User: The target is an outer membrane beta-barrel protein from Silvanigrellaceae.

Target sequence: MKNCIFKTLTFLISIGSFSSIYAMVDIMGSGGYSNYPNFGSSNFKGWNAGAKVLVTDSPSTFDWVFGGGFRYENVKADNSDSGVSISSTITTFQLGGDIGFKIMPIKEISLYALGSLYIGVYNNYSNTITFNGFSGSVNPSINSNWNIGIGGTGLFNVTPDFGIGAGIYVARGAMSYSDTTSNGYTSKGSSGGYNIYNYNLVACYSF

Starting binder: SSEVKETAKTILEALRNGKTKEEIIKIMKEFEEQGILKKYPDLAYNFNLGLVFLIKDDDKEEAIKLFESIV

Here is the predicted structure of the unmutated complex.
């Protein structure tokens, strides 16, 4: 019986949220560290920055939230094997959506848990190769780049409208890239799936 | 060119015969020392792309397909 009541309340709250015209808006800005530890055989490290807009139903201890935003990531890896050096950079600008919930156990603390899906809308994959005194570059075209993940954010609310804190994002992504040779063959490089770890500082302003 | 195809065939056979990444890179370095990469810039590009597949992606099968396309 308690599970049925909870499921019914959750469903009704979801319906009520779509009918509300008076919602709070949280604007988050973030920046920090990015790591792709297993992109192929490479460990990419760098930074990210982004912003998102989250809409909540109403002020309470527990709120459903949804929204979207953008993320810019710049990550680098160096590989060496048998005297060959490859210096690689991935640059991606992503758009996406977020859904989850916000808890305020006390007015000074906001906790967010979000599921997210982001898609790279501008991507660059740059490689510089050096071996035996020869050097060159290979910059394959990225055909697709997306990630799905979960994140947590904790804020200390300096004022009722402004909080600062930190967040993490743990995701699984997929990227495919290709290059077309001069004889018309299109090779297909593949990262397959890869893991993303973002560790960010966060600032949030609420309306 | 027959020289480009013969070079690609040598590397392809090394890949197919289960040679290690280190052994394949050694063969590729020997061709670079012969000046073949300066003589054939399109082959040089494919060498670099092959090295990305072998070292960066750890994808021997895609490297095989690349050199098959040259032969």
């Amino acid at each position: 019986m308690k599970n049925c009541i909870f499921k019914t309340l959750t469903f009704l709250i979801s319906i009520g949220s779509f009918s509300s015209i008076y919602a709070m808006v949280d604007i988050m800005g973030s920046g920090g560290y990015s790591n792709y530890p297993n992109f192929g055989s490479s460990n990419f490290k760098g930074w990210n920055a982004g912003a998102k807009v989250l809409v909540t139903d109403s002020p309470s201890t527990f709120d459903w939230v949804f929204g979207g935003g953008f993320r810019y990531e710049n990550v680098k890896a160096d590989n060496s094997d048998s005297g060959v050096s490859i210096s690689s950079t991935i640059t991606t600008f992503q758009l996406g959506g977020d859904i989850g919930f916000k808890i305020m156990p006390i007015k000074e603390i906001s906790l967010y848990a979000l599921g997210s899906l982001y898609i790279g809308v501008y991507n660059n994959y740059s490689n510089t190769i050096t071996f035996n005194g020869f050097s060159g570059s290979v910059n394959p075209s990225i055909n697709s780049n997306w990630n799905i993940g979960i994140g947590g954010t904790g804020l200390f609310n300096v004022t009722p409208d402004f909080g600062i804190g930190a967040g993490i994002y743990v995701a699984r992504g997929a990227m495919s890239y290709s290059d077309t040779t001069s004889n018309g063959y299109t090779s297909k490089g593949s990262s397959g799936g890869y893991n993303i770890y973002n560790y960010n500082l966060v600032a949030c302003y609420s309306f | 060119s027959s020289e480009v195809k013969e070079t690609a065939k040598t590397i392809l056979e090394a890949l197919r015969n289960g040679k290690t990444k280190e052994e394949i890179i050694k063969i590729m370095k020997e061709f670079e020392e012969q000046g073949i990469l300066k003589k054939y810039p399109d082959l040089a590009y494919n060498f670099n792309l092959g090295l990305v597949f072998l070292i960066k992606d750890d994808d021997k099968e895609e490297a095989i397909k690349l050199f098959e396309s040259i032969v």

All structures and binding effects here are computed, not measured.

The first variant carries K21→H, E32→P and S69→E. What happens?

Advisor: Binder K21 forms a salt bridge with target D81, while E32 and S69 hydrogen-bond to target N132 and N183. Predicted binding is greatly reduced, so the starting design remains the parent. No reliable complex emerges; proline may disrupt helix 2, though its effect is not isolated.

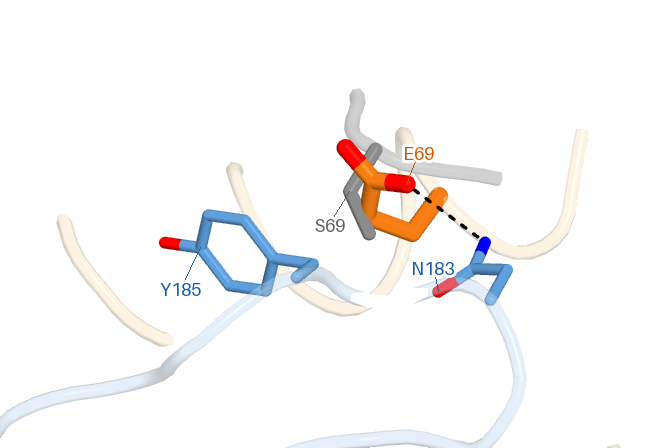
S69→E near target N183 and Y185, with the old side chain gray, the new one orange and target residues blue. Only one of the repeated predictions is pictured each time, with dashes for its possible hydrogen bonds; the discussion ignores those that don't recur across predictions.

User: What about D58→E?

Advisor: This loop residue only grazes target S41. The substitution is predicted to strengthen binding and is kept. Glutamate rests against S41, probably thanks to its extra reach.

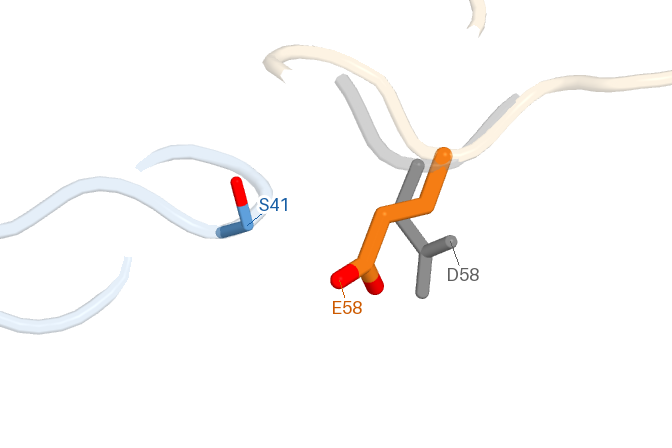
D58→E beside target S41.

User: And E22→Q with L66→F?

Advisor: Binder E22 lies near the like-charged target D81, and L66 touches target Y185. The pair brings a large predicted loss and is dropped. The binder cannot be placed confidently, so contacts offer no explanation.

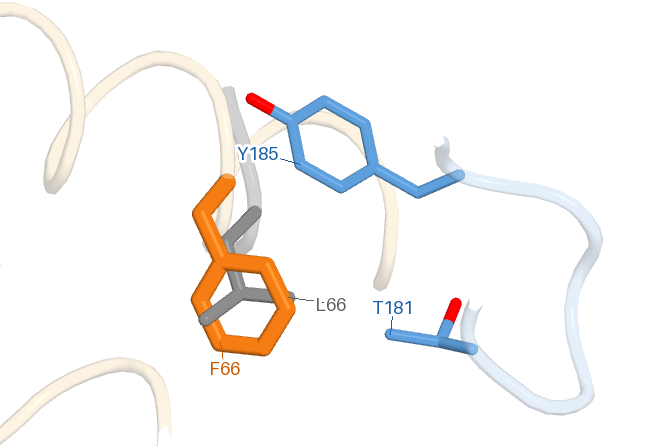
L66→F near target T181 and Y185.

User: How do K29→Y, K56→Y and L66→Y fare?

Advisor: Binder K29 hydrogen-bonds to the backbone of target S82, K56 bonds to target S42, N79 and S88, and L66 meets target Y185. The variant ranks far worse, and the parent stays. Its placement is uncertain; three bulky rings may be hard to accommodate.

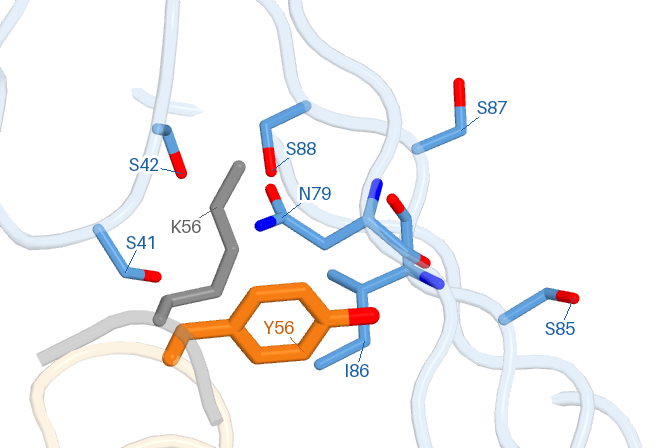
K56→Y overlaid on the parent's pose, near target S42, N79 and S88.

User: What do I55→M, E62→Q and I70→L do?

Advisor: Binder I55 sits against target D81, V84 and I86, E62 hydrogen-bonds to target Y185 and K188, and I70 skims target N183. Predicted binding is reduced, so none is kept. M55 adds contacts with target S41 and S80, but Q62 loses the Y185 bond, a possible cause.

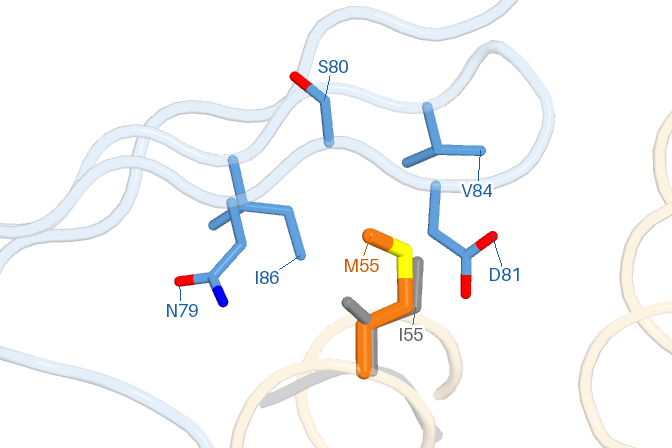
I55→M among target S80, D81, V84 and I86.

User: How about E22→N and V52→L?

Advisor: Binder E22 neighbors target D81, and V52 touches target N127 and I129. Predicted binding is essentially unchanged, and the parent stays. N22 bonds to target S82 while L52 loses I129, changes that may cancel.

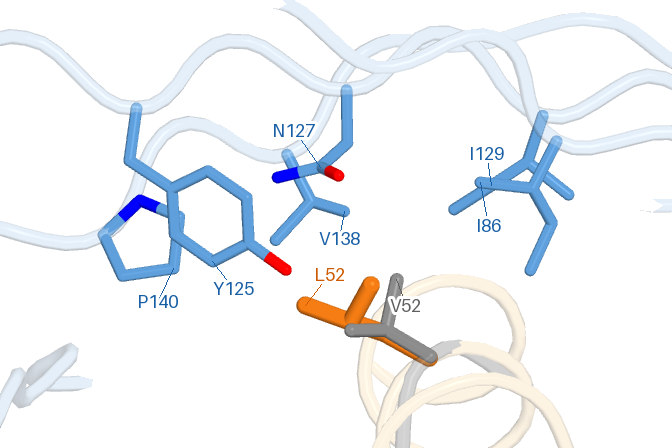
V52→L near target N127 and I129.

User: And K65→E?

Advisor: Binder K65, in helix 4, leans on target Y185. The variant ranks about the same and is not adopted. E65 adds a salt bridge to target K188, perhaps offset by binder E58 losing target S41.

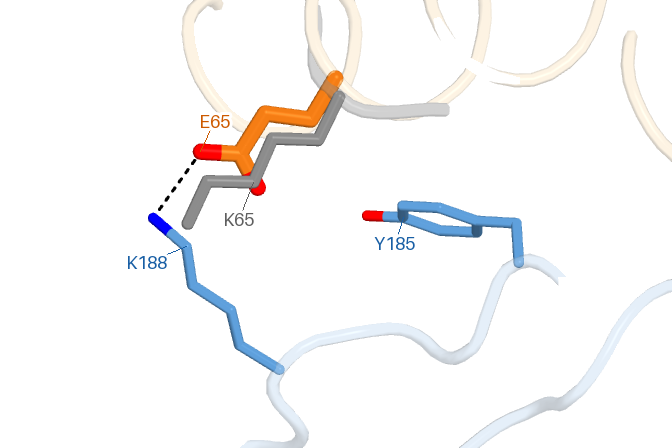
K65→E beside target Y185 and K188.

User: What follows from D42→W, F47→L and L51→P?

Advisor: Binder D42 hydrogen-bonds to target S182, F47 brushes target F131, and L51 lies against target V84 and F131. The set is predicted to weaken binding sharply and is discarded. No dependable pose results, plausibly because proline breaks helix 3, which supplies much of the interface.

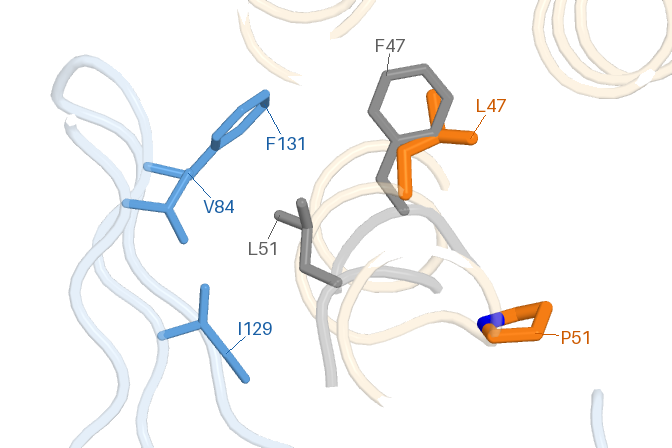
L51→P and F47→L overlaid on the parent's pose, near target V84, I129 and F131.

User: What about E33→S with I55→R?

Advisor: Binder E33 scarcely reaches target N132, while I55 covers target D81, V84 and I86. The predicted loss is large, so the parent stands. R55 bonds to target S88 and N127 but leaves D81 and V84, and binder K56 loses bonds to target S41 and S42. Arginine probably sacrifices hydrophobic packing and disturbs its neighbor.

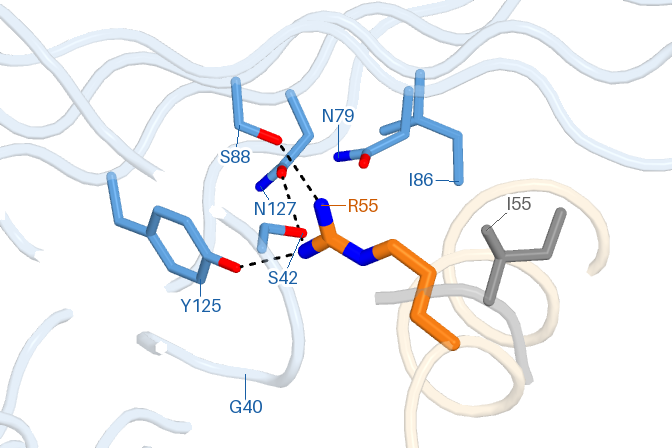
I55→R near target I86, S88 and N127.

User: And E58→D with S69→I?

Advisor: Binder E58 touches target S41, and S69 hydrogen-bonds to target N183. This ranks worse and is set aside. D58 largely withdraws from S41, undoing the earlier gain, and I69 loses the N183 bonds; both may contribute.

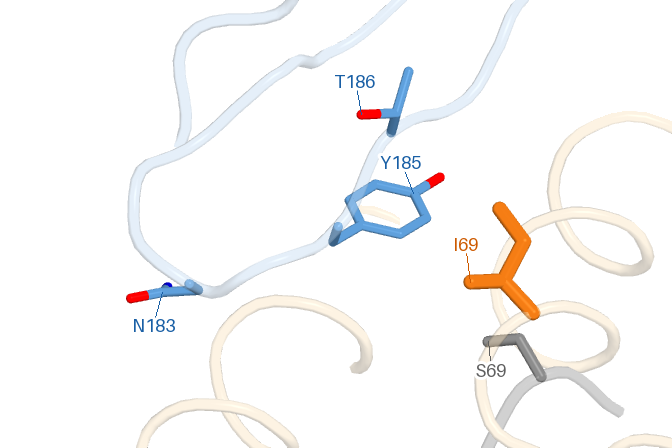
S69→I beside target N183 and Y185.

User: How do L51→M and V52→M compare?

Advisor: In helix 3, L51 contacts target V84 and F131, and V52 contacts target N127 and I129. Predicted binding is improved, making this the parent. M51 adds target I129, while M52 trades it for target Y125 and V138. Long, flexible side chains may fit across these strands better.

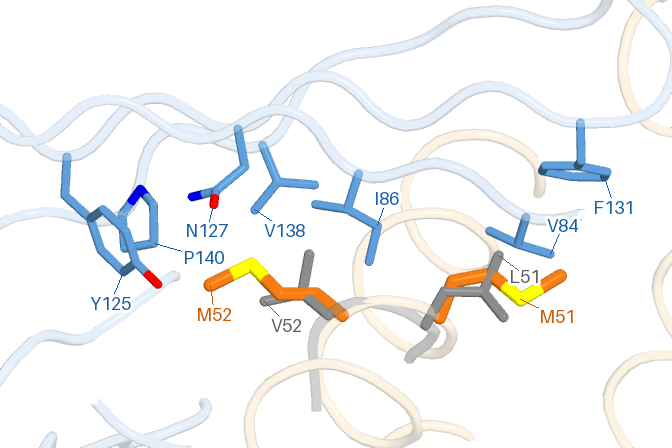
L51→M and V52→M against target V84, Y125, N127, F131 and V138.

User: What of N46→D and K56→M?

Advisor: Binder N46 lightly touches target T181, and K56 hydrogen-bonds to target S42, N79 and S88. The result is a predicted loss, leaving the parent in place. D46 gains a bond to target S182, but methionine cannot replace lysine's three bonds, and binder M51 loses target I129. Which substitution is responsible is unclear.

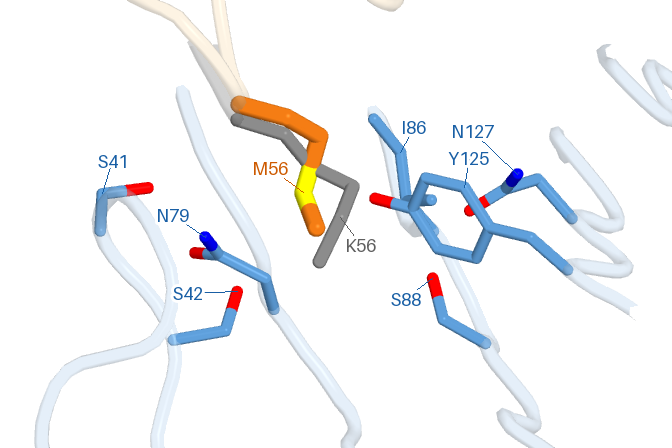
K56→M near target S42, N79, I86 and S88.

User: And N48→L with D57→I?

Advisor: Binder N48 meets target I129 and G136, and D57 hydrogen-bonds to target Y177. Predicted binding is about level, so neither is retained. L48 adds target F131 and F134, possibly compensating for I57 touching Y177 without bonding.

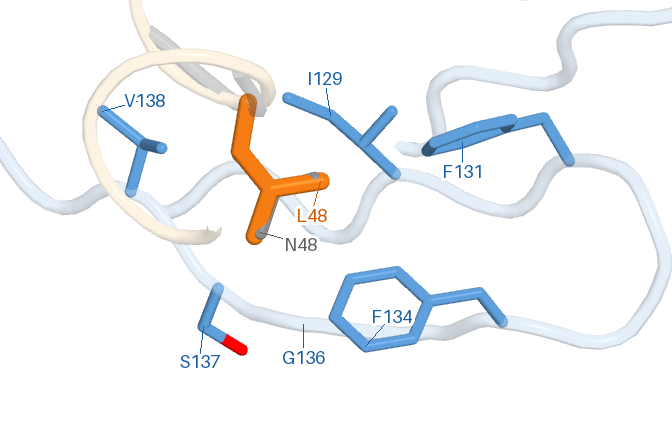
N48→L among target I129, F131, F134 and G136.

User: What happens with D42→T and M52→W?

Advisor: Binder D42 bonds to target S182, and M52 spans target Y125, N127 and V138. The pair is predicted to weaken binding and is dropped. W52 touches more of the target, but T42 loses its bond and binder Y45 loses packing against target V138 and D179. The large ring may shift helix 3.

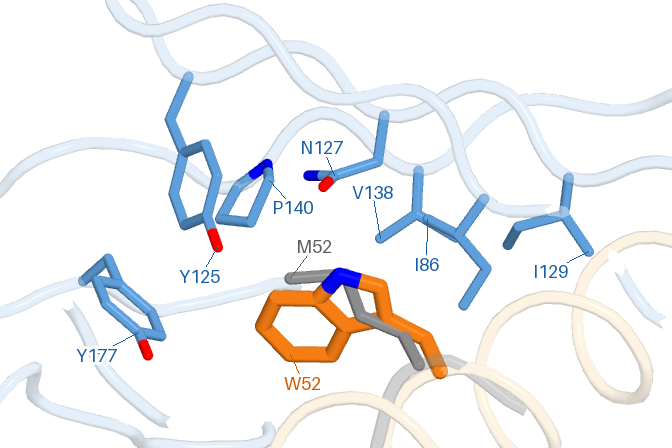
M52→W near target Y125, N127, V138 and Y177.

User: How about L49→Q with K56→M?

Advisor: Binder L49 rests on target V138 and D179, and K56 bonds to target S42, N79 and S88. This variant ranks better and becomes the parent. Q49 hydrogen-bonds to D179, while M56 nestles against target S42, F44, N79 and I86. A polar partner probably suits D179 better than leucine, though neither substitution appears alone.

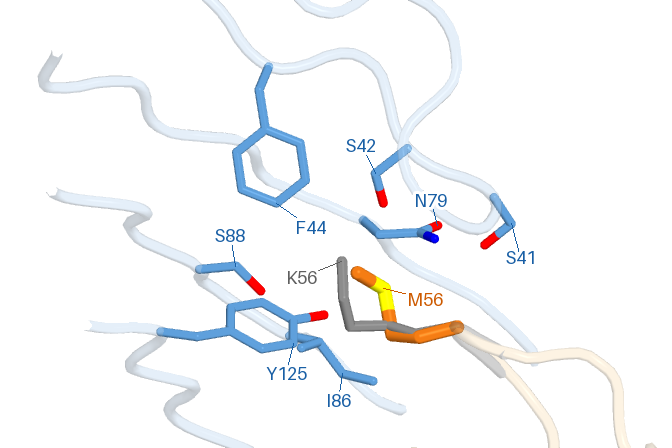
K56→M among target S42, F44, N79 and I86.

User: And A44→R with K65→M?

Advisor: Binder A44 sits against target F134, and K65 now only grazes target Y185. Predicted binding is much reduced, and the parent stays. Both replacements touch those same partners, but binder L37 loses target F131 and binder N48 loses target G136. Arginine may be too large here, prying nearby contacts apart.

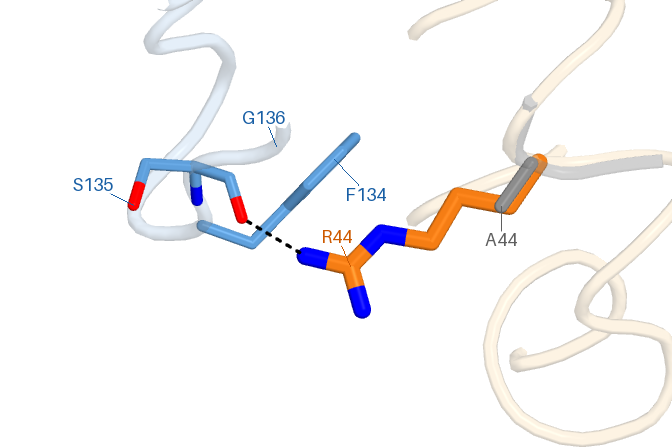
A44→R beside target F134, S135 and G136.

User: What do Q49→H and E62→Q do?

Advisor: Binder Q49 hydrogen-bonds to target D179, and E62 to target Y185 and K188. The variant ranks worse and is not kept. The D179 and Y185 bonds both disappear, a likely reason.

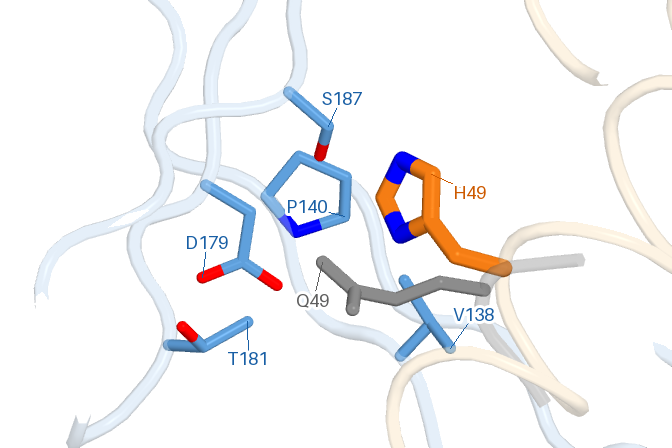
Q49→H near target V138 and D179.

User: What about K29→I, N46→D and N48→F?

Advisor: Binder K29 contacts target S82, G83, F131 and N132, N46 skims target T181, and N48 meets target I129 and G136. Together they give a predicted gain and are carried forward. I29 retains only F131, D46 hydrogen-bonds to target S182, and F48 extends onto target F131, F134 and S135. Aromatic packing and the new bonds plausibly outweigh binder Q49 losing its bond to target D179.

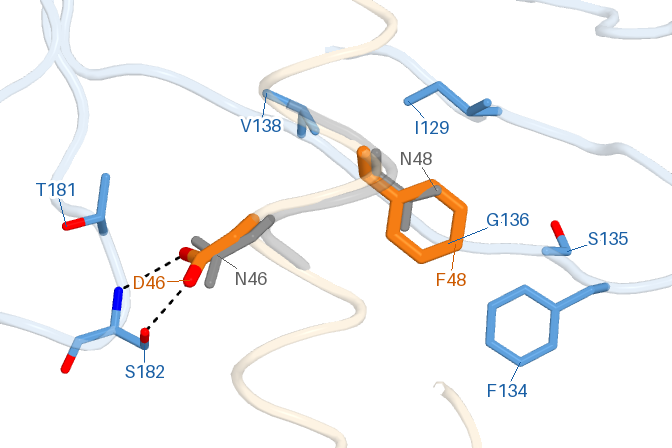
N48→F and N46→D near target I129, F134, G136 and S182.

User: Which design is best overall?

Advisor: That variant, which ranks far better than the start and has a confidently predicted interface. It carries K29→I, N46→D, N48→F, L49→Q, L51→M, V52→M, K56→M and D58→E.

Final binder: SSEVKETAKTILEALRNGKTKEEIIKIMIEFEEQGILKKYPDLAYDFFQGMMFLIMDEDKEEAIKLFESIV

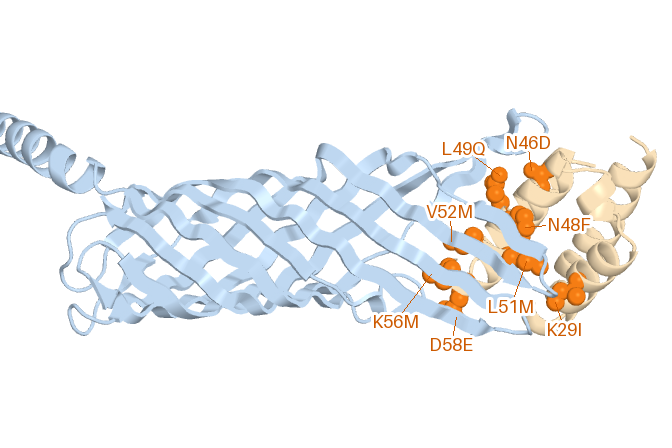
The final complex, with the target pale blue, the binder pale orange and substituted side chains as orange spheres.

User: What does this target want from a binder?

Advisor: The predictions favor a hydrophobic face on helix 3 lying across the target's strands. Binder F48 covers target I129, F131 and F134, flexible M51 and M52 reach target V84 and V138, and I55 and M56 meet target I86. Polar binder residues surround this core: Y45 bonds to target D179, D46 to S182, Q49 to T180 and S187, D57 to Y177, E62 to Y185, and S69 to N183. Glutamate at binder position 58, against target S41, is the only gain shown in isolation.

The predictions disfavor variants with proline in the contacting helices, arginine at binder position 44 or 55, tryptophan at 52, glutamine at 62 or aromatic rings at 66, although each comes with other substitutions. Extra contacts alone do not ensure a predicted gain, especially when neighboring residues lose theirs.